# Side-chain swaps in a nanobody against an anti-sigma factor antagonist

Target, an anti-sigma factor antagonist from Chloroflexota: MMIETIHLKRCDLLTVKGRFDSNTSPDLEKALRASMDAGVYRIVLDMEGVEFFGSAAIRVLIATYKECRRWNRGDVLLARVPERIQRVFDIAGIAPLVKMYDDPVVAVGSF

Starting nanobody, numbered sequentially: QVQLQESGGGLVQAGGSLRLSCAASGRTEGIDAMGWFRQAPGTEREFVAAIFWSDDFTYYADSVKGRFTISIDKAKNTVYLQMNSLKPEDTAVYYCAALVSEDPYNYDVYWGQGTQVTVSS

In silico complex, binder last:
């Protein structure tokens, strides 16, 4: 499991790889919290390398999405969501909440 | 491996309330989250609300936020949807769903048969 944050002019870009289960999702939460604690509420999550994204990670994603959208100060955007995980997001009701992009550059550019 | 049975639907006047129940049976140990979806005639099924089993974290579609409350009784493996301030646009078949994490690459989702909610103006 790997999380890399790149601080861009208008947002933070987080590249995430590997497995995000109940044991590793706290690391994802910590990385997202670090961006928000630094005052960055515009976040792109690049998910191309994600092998597993369990219920704990989904909860972290939704909680972060809600926090970033408070007072219209930002958003959480997803890029390169693997098709298998995209189907889970559709069923879990995430698709109508969180915008998804094929290209992380386009997602960054939408801010 | 998980069976879901909804109940509590019916006819109600606008402004009224209903409480839906969904009892889960079978291999319920692996349930990570439960939720509600709805489908009106001529539309696609849409998300309503969900609750995570481990920490009771909830989330809602914008159209029902503030009016609907999802809750859980873990001892009964039952999820509830308290629907207040009902509007005619809430008229739909309400489906219960259970999200089960079985292996590193799959979620299994189980659906109930649905319960009709009709809100008259």

All structures and outcomes here are computed predictions, and no binding was measured.

## 1. F57L + P104F + Y105W

Engagement with the target likely fades sharply with F57L + P104F + Y105W. In the baseline, the starting nanobody, Phe57 of CDR2 rests against target Arg59, Ile62 and Ala63. In CDR3, Pro104 grazes target Arg19 and Phe52, and Tyr105 meets Glu51 and Arg84. The variant has no reliable pose, and the swaps' effects cannot be separated.

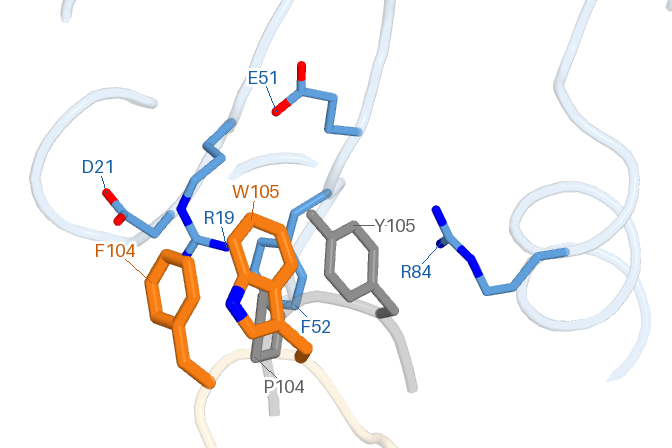
P104F + Y105W overlaid on the earlier pose, with old side chains gray, new ones orange and target Arg19, Asp21, Glu51, Phe52 and Arg84 blue. The close-ups each come from a single predicted structure, whose polar contacts are dashed; some don't hold up in repeat predictions, and the text doesn't count them.

## 2. F57Y + Y105L + V109Y

The F57Y + Y105L + V109Y variant is predicted to perform far worse than the baseline. Its placement is uncertain. Binder Val109 lies against target Ile91, where tyrosine may be too bulky, but the added hydroxyl at 57 or the lost ring at 105 could also be responsible.

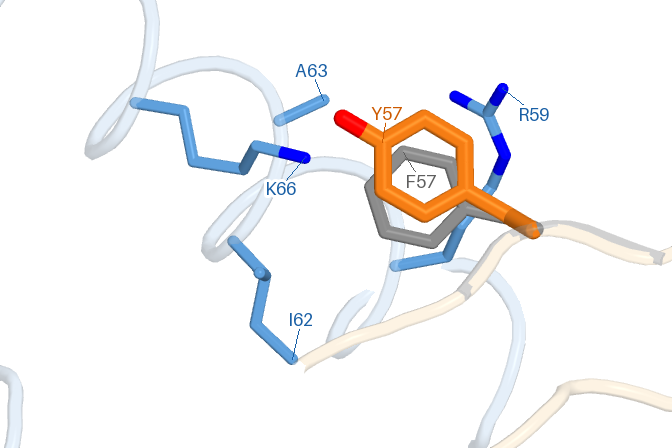
F57Y overlaid on the earlier pose, beside target Arg59, Ile62, Ala63 and Lys66.

## 3. D32N

D32N gives a worse binder in the prediction. Asp32 of CDR1 contacts target Ser55, whereas the asparagine variant cannot be placed confidently. The two side chains are similar in size, suggesting that the charge or hydrogen-bonding pattern matters in this pose.

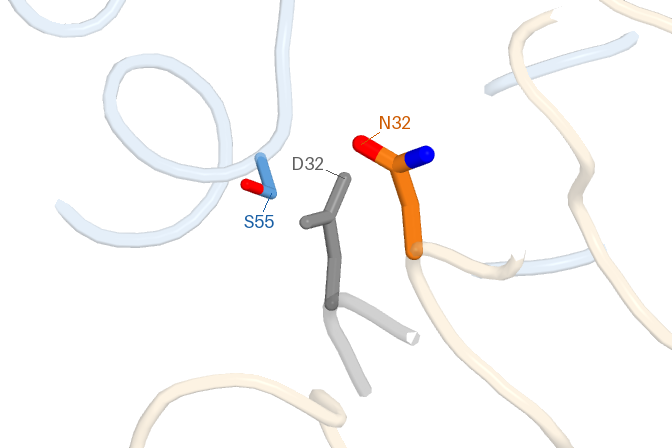
D32N beside target Ser55.

## 4. F57I

With F57I, predicted affinity falls steeply. No dependable pose remains. Isoleucine is hydrophobic but branched and shorter, and probably cannot replace the flat ring spanning target Arg59, Ile62 and Ala63.

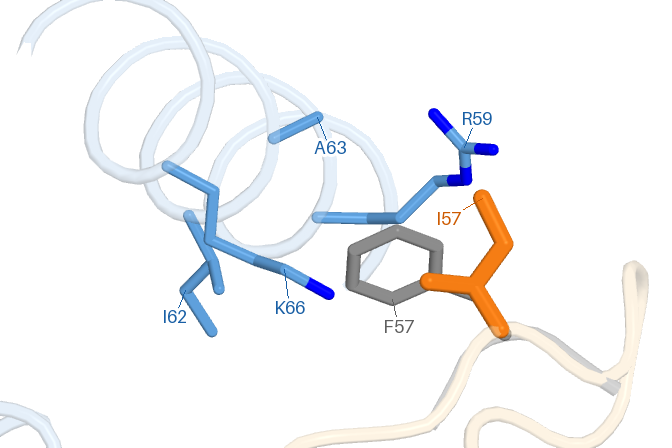
F57I overlaid on the earlier pose, beside target Arg59, Ile62, Ala63 and Lys66.

## 5. D32R + P104F + Y107F

D32R + P104F + Y107F greatly weakens modelled binding. Binder Tyr107 contacts target Gly54, Ile58 and Val88 and hydrogen-bonds to the Ser55 backbone. Phenylalanine lacks its hydroxyl, but the charge reversal at 32 and lost proline at 104 may also contribute to the unresolved pose.

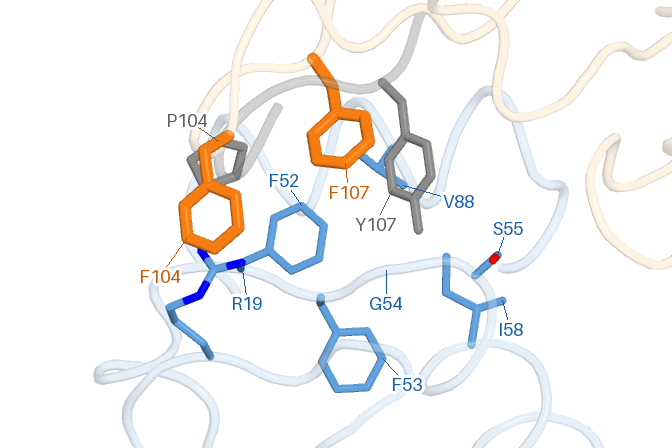
Y107F + P104F among target Arg19, Phe52, Phe53, Gly54, Ser55, Ile58 and Val88.

## 6. D32G + F52V + D55S

The D32G + F52V + D55S variant's predicted grip is much looser than before. Binder Phe52 covers target Ser55, Ile58 and Arg59, and binder Asp55 forms a salt bridge with that arginine. The swaps remove the ring, this charge and the side chain at 32 together, leaving no credible pose.

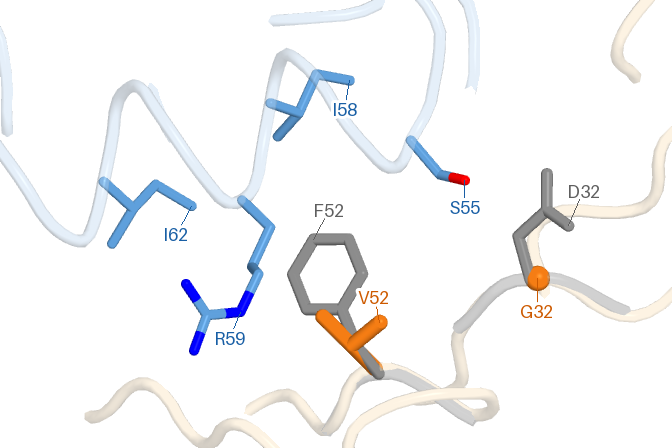
F52V + D32G overlaid on the earlier pose, beside target Ser55, Ile58, Arg59 and Ile62.

## 7. S101T

With S101T, engagement likely remains steady. Neither serine nor threonine at this CDR3 position touches the target consistently. Binder Tyr107 loses its hydrogen bond to the target's Ser55 backbone, apparently at little cost. The baseline is unchanged.

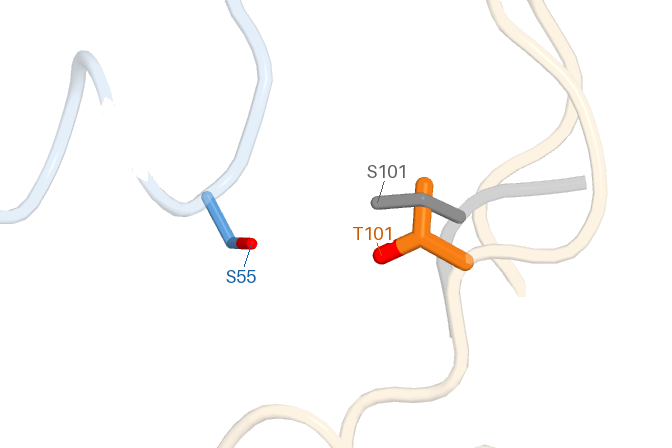
S101T shown with target Ser55.

## 8. D56G + F57W + V109I

The D56G + F57W + V109I variant is predicted to perform far better than the baseline, and replaces it. The pose shifts. Binder Trp57 keeps target Arg59 and Ile62, leaves Ala63 and reaches Ser55 and Ile58. Binder Ile109 adds target Arg87 to the Ile91 contact, while position 56 makes no lasting contact before or after.

Elsewhere, binder Ala33 gains target Ile91, and binder Phe47 and Phe52 gain Ala92. Binder Asp32 leaves Ser55, and the hydrogen bonds from Tyr59 and Tyr107 to the target backbone disappear. Broader nonpolar packing plausibly outweighs these losses, although no swap can be credited alone.

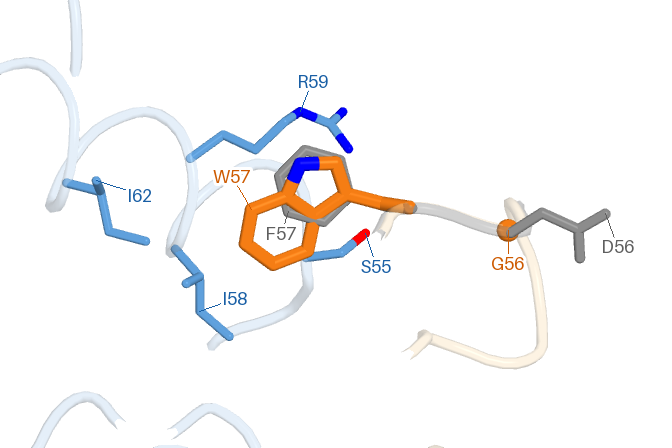
F57W + D56G, with the old binder overlaid on the new pose, beside target Ser55, Ile58, Arg59 and Ile62.

## 9. Y107K

Y107K yields a better predicted binder and becomes the baseline. Lysine contacts target Arg84, Arg87 and Val88, as tyrosine does in the shifted pose, and binder Ile109 now also reaches target Asp90. Charge does not readily explain a gain beside arginines; the slimmer, flexible chain may let CDR3 settle more closely.

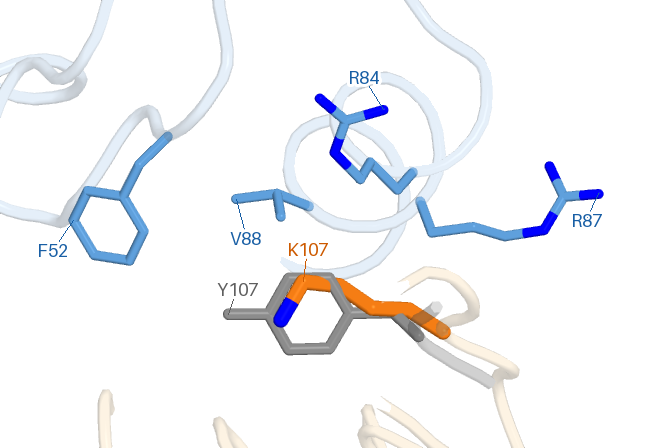
Y107K beside target Phe52, Arg84, Arg87 and Val88.

## 10. W57F + L99I + K107R

With W57F + L99I + K107R, computed affinity drops sharply. Although each swap is conservative, the binder has no trustworthy placement. The smaller ring at 57, the bulkier charged group at 107 or altered branching at 99, where leucine meets target Arg87, Val88 and Ile91, could each disturb the fit.

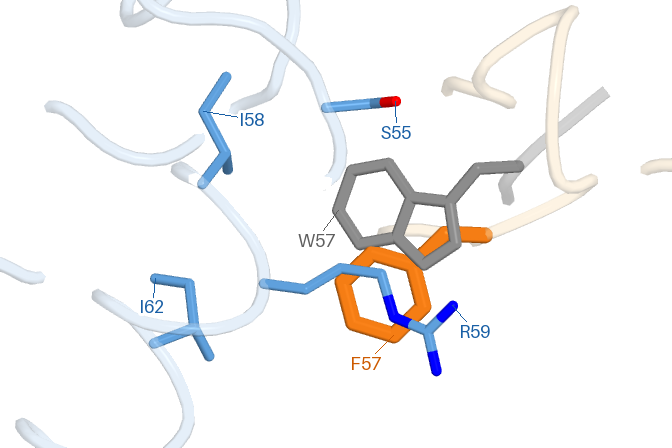
W57F beside target Ser55, Ile58, Arg59 and Ile62.

## 11. G30S + E102R + K107Y

G30S + E102R + K107Y is expected to weaken binding. Binder positions 30 and 102 make no sustained target contact in either form. Tyr107 keeps the lysine's partners, but binder Ile109 loses target Asp90 and Ile91, consistent with the effect of position 107 on that residue in design 9.

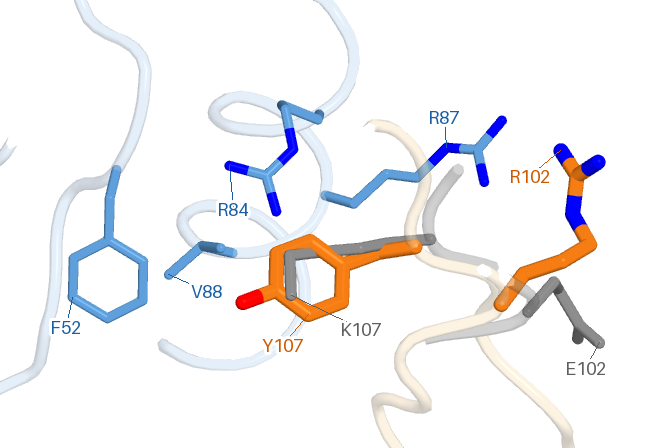
K107Y + E102R with target Phe52, Arg84, Arg87 and Val88.

## 12. W53V + W57F + K107Y

The modelled grip of W53V + W57F + K107Y is far looser than the baseline's. Binder Phe57 retains target Ser55 and Arg59 but misses Ile58 and Ile62. Tyr107 gains a backbone hydrogen bond with target Arg87, while Ile109 loses Asp90. Lost hydrophobic coverage is a plausible cause, though position 53, without steady target contact, could act indirectly.

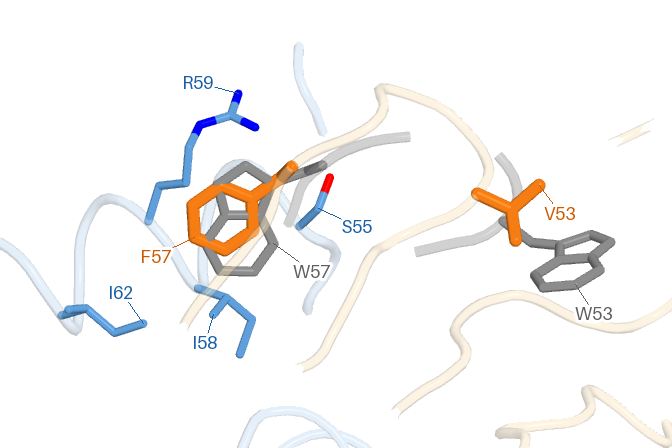
W57F + W53V with target Ser55, Ile58, Arg59 and Ile62.

## 13. L99E

The L99E variant's engagement likely fades markedly. Binder Leu99 sits against target Arg87, Val88 and Ile91, and glutamate leaves the pose undetermined. Burying a carboxylate beside valine and isoleucine probably costs more than the nearby arginine can repay.

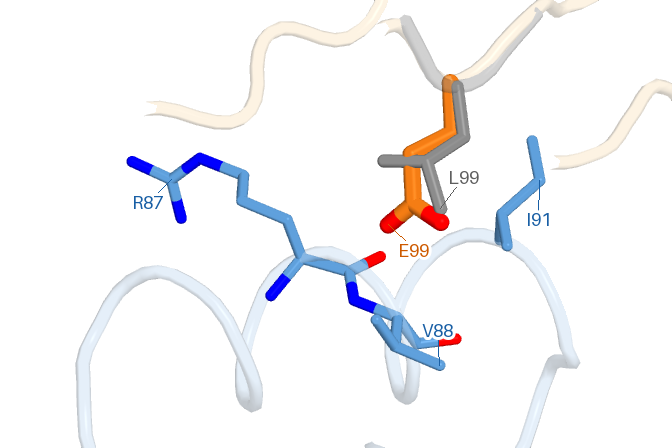
L99E overlaid on the earlier pose, beside target Arg87, Val88 and Ile91.

## 14. G35E + A50Y + D55R

The G35E + A50Y + D55R variant performs far worse than the baseline in the prediction. No convincing pose emerges. Binder Gly35 and Ala50 both skim target Ile91, so larger residues may crowd it. D55R also replaces an aspartate that hydrogen-bonds to target Ser55 and pairs with Arg59, introducing possible repulsion.

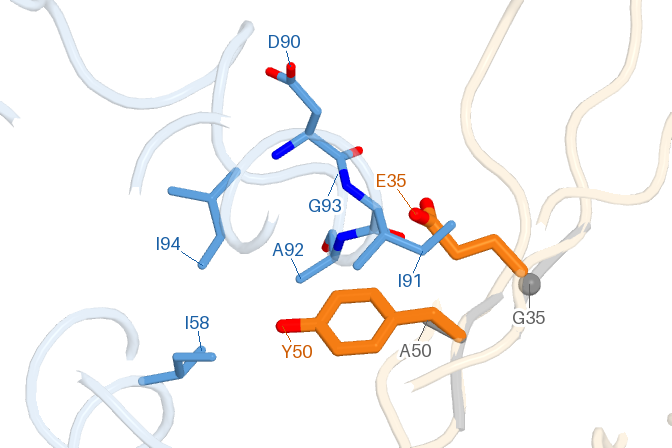
A50Y + G35E overlaid on the earlier pose, beside target Ile58, Asp90, Ile91, Ala92, Gly93 and Ile94.

## 15. L99F

L99F makes a much worse predicted binder. Phenylalanine is nonpolar, yet the pose becomes unreliable, as with glutamate. The site formed by target Arg87, Val88 and Ile91 appears to require leucine's size and shape as well as its hydrophobicity.

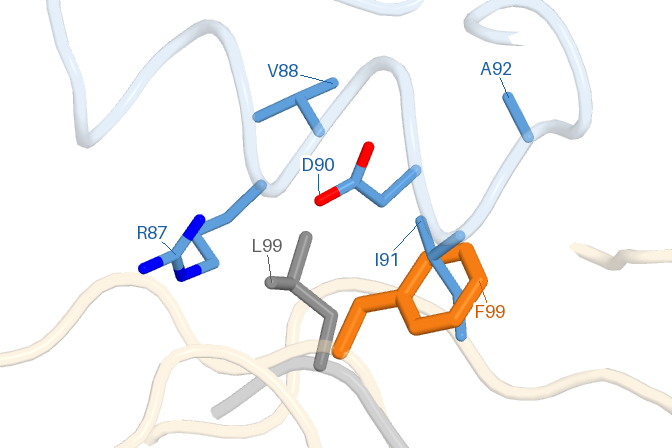
L99F overlaid on the earlier pose, beside target Arg87, Val88, Asp90, Ile91 and Ala92.

## 16. W57Y + A98G + K107Y

With W57Y + A98G + K107Y, expected affinity falls substantially. Binder Tyr57 keeps only target Arg59, although binder Tyr59 picks up Ile58. Position 98 still just brushes target Ile91. Tyr107 trades packing against Arg87 for a backbone hydrogen bond, and Ile109 loses Asp90 and Ile91. The larger decline than in design 11 suggests, without isolating it, a role for Trp57.

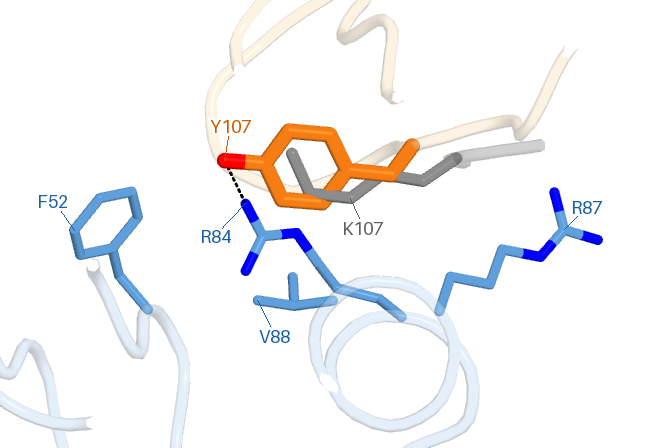
K107Y beside target Phe52, Arg84, Arg87 and Val88.

## 17. Y59L + Y105F + I109V

Y59L + Y105F + I109V weakens computed binding. Binder position 59 exchanges target Ile62 for Ala92, and 105 stays at the fringe of Arg84. Val109 keeps target Arg87 but loses Asp90 and Ile91. Shorter side chains at 59 and 109 may both contribute.

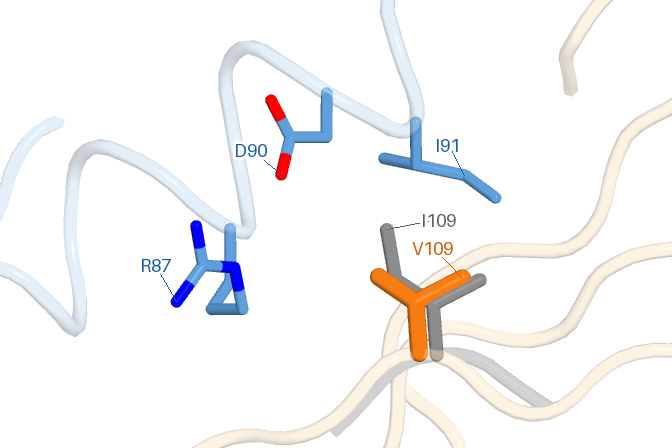
I109V beside target Arg87, Asp90 and Ile91.

## 18. A50M

The A50M variant's predicted grip is far looser than before. Binder Ala50 lightly touches target Ile91 and Ala92, and methionine gives no well-defined pose. As with tyrosine in design 14, there is probably too little room for the larger side chain.

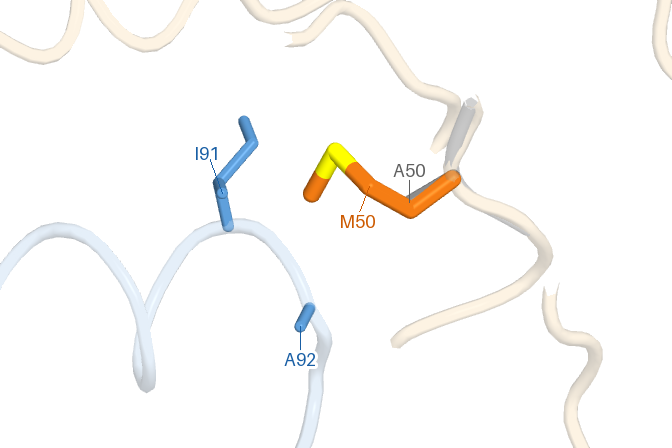
A50M overlaid on the earlier pose, beside target Ile91 and Ala92.

## What the target wants from a binder

Design 9, carrying D56G + F57W + Y107K + V109I, is the best overall. It has a confidently modelled interface and is predicted to bind far better than the start.

Final sequence: QVQLQESGGGLVQAGGSLRLSCAASGRTEGIDAMGWFRQAPGTEREFVAAIFWSDGWTYYADSVKGRFTISIDKAKNTVYLQMNSLKPEDTAVYYCAALVSEDPYNKDIYWGQGTQVTVSS

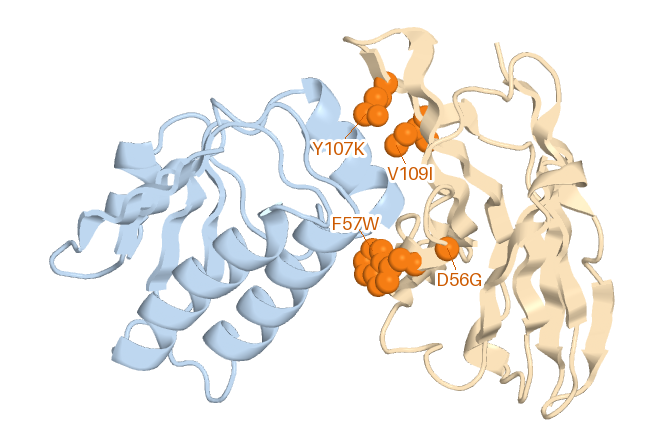
The final complex, with the target pale blue, the binder pale orange and side chains that differ from the start as orange spheres.

The predictions favor close, largely nonpolar coverage of two helical patches. On the first, target Ser55, Ile58, Arg59 and Ile62 suit aromatic residues at binder positions 52, 57 and 59, with an aspartate at binder 55 to pair with the arginine. Tryptophan appears preferable at 57, although it is only tested alongside other swaps.

On the second, target Arg84, Arg87, Val88, Asp90, Ile91 and Ala92 suit slimmer CDR3 side chains: leucine at 99, lysine rather than tyrosine at 107, and probably isoleucine at 109. Binder Ala33, Phe37 and Phe47 complete the packing around target Ile91 to Gly93.

The predictions disfavor enlarging binder Ala50, placing an acid or a ring at 99, and shrinking the side chain at 57. Light contact does not imply spare room, and in these models broad, well-fitted packing seems to matter more than any single hydrogen bond to the target backbone.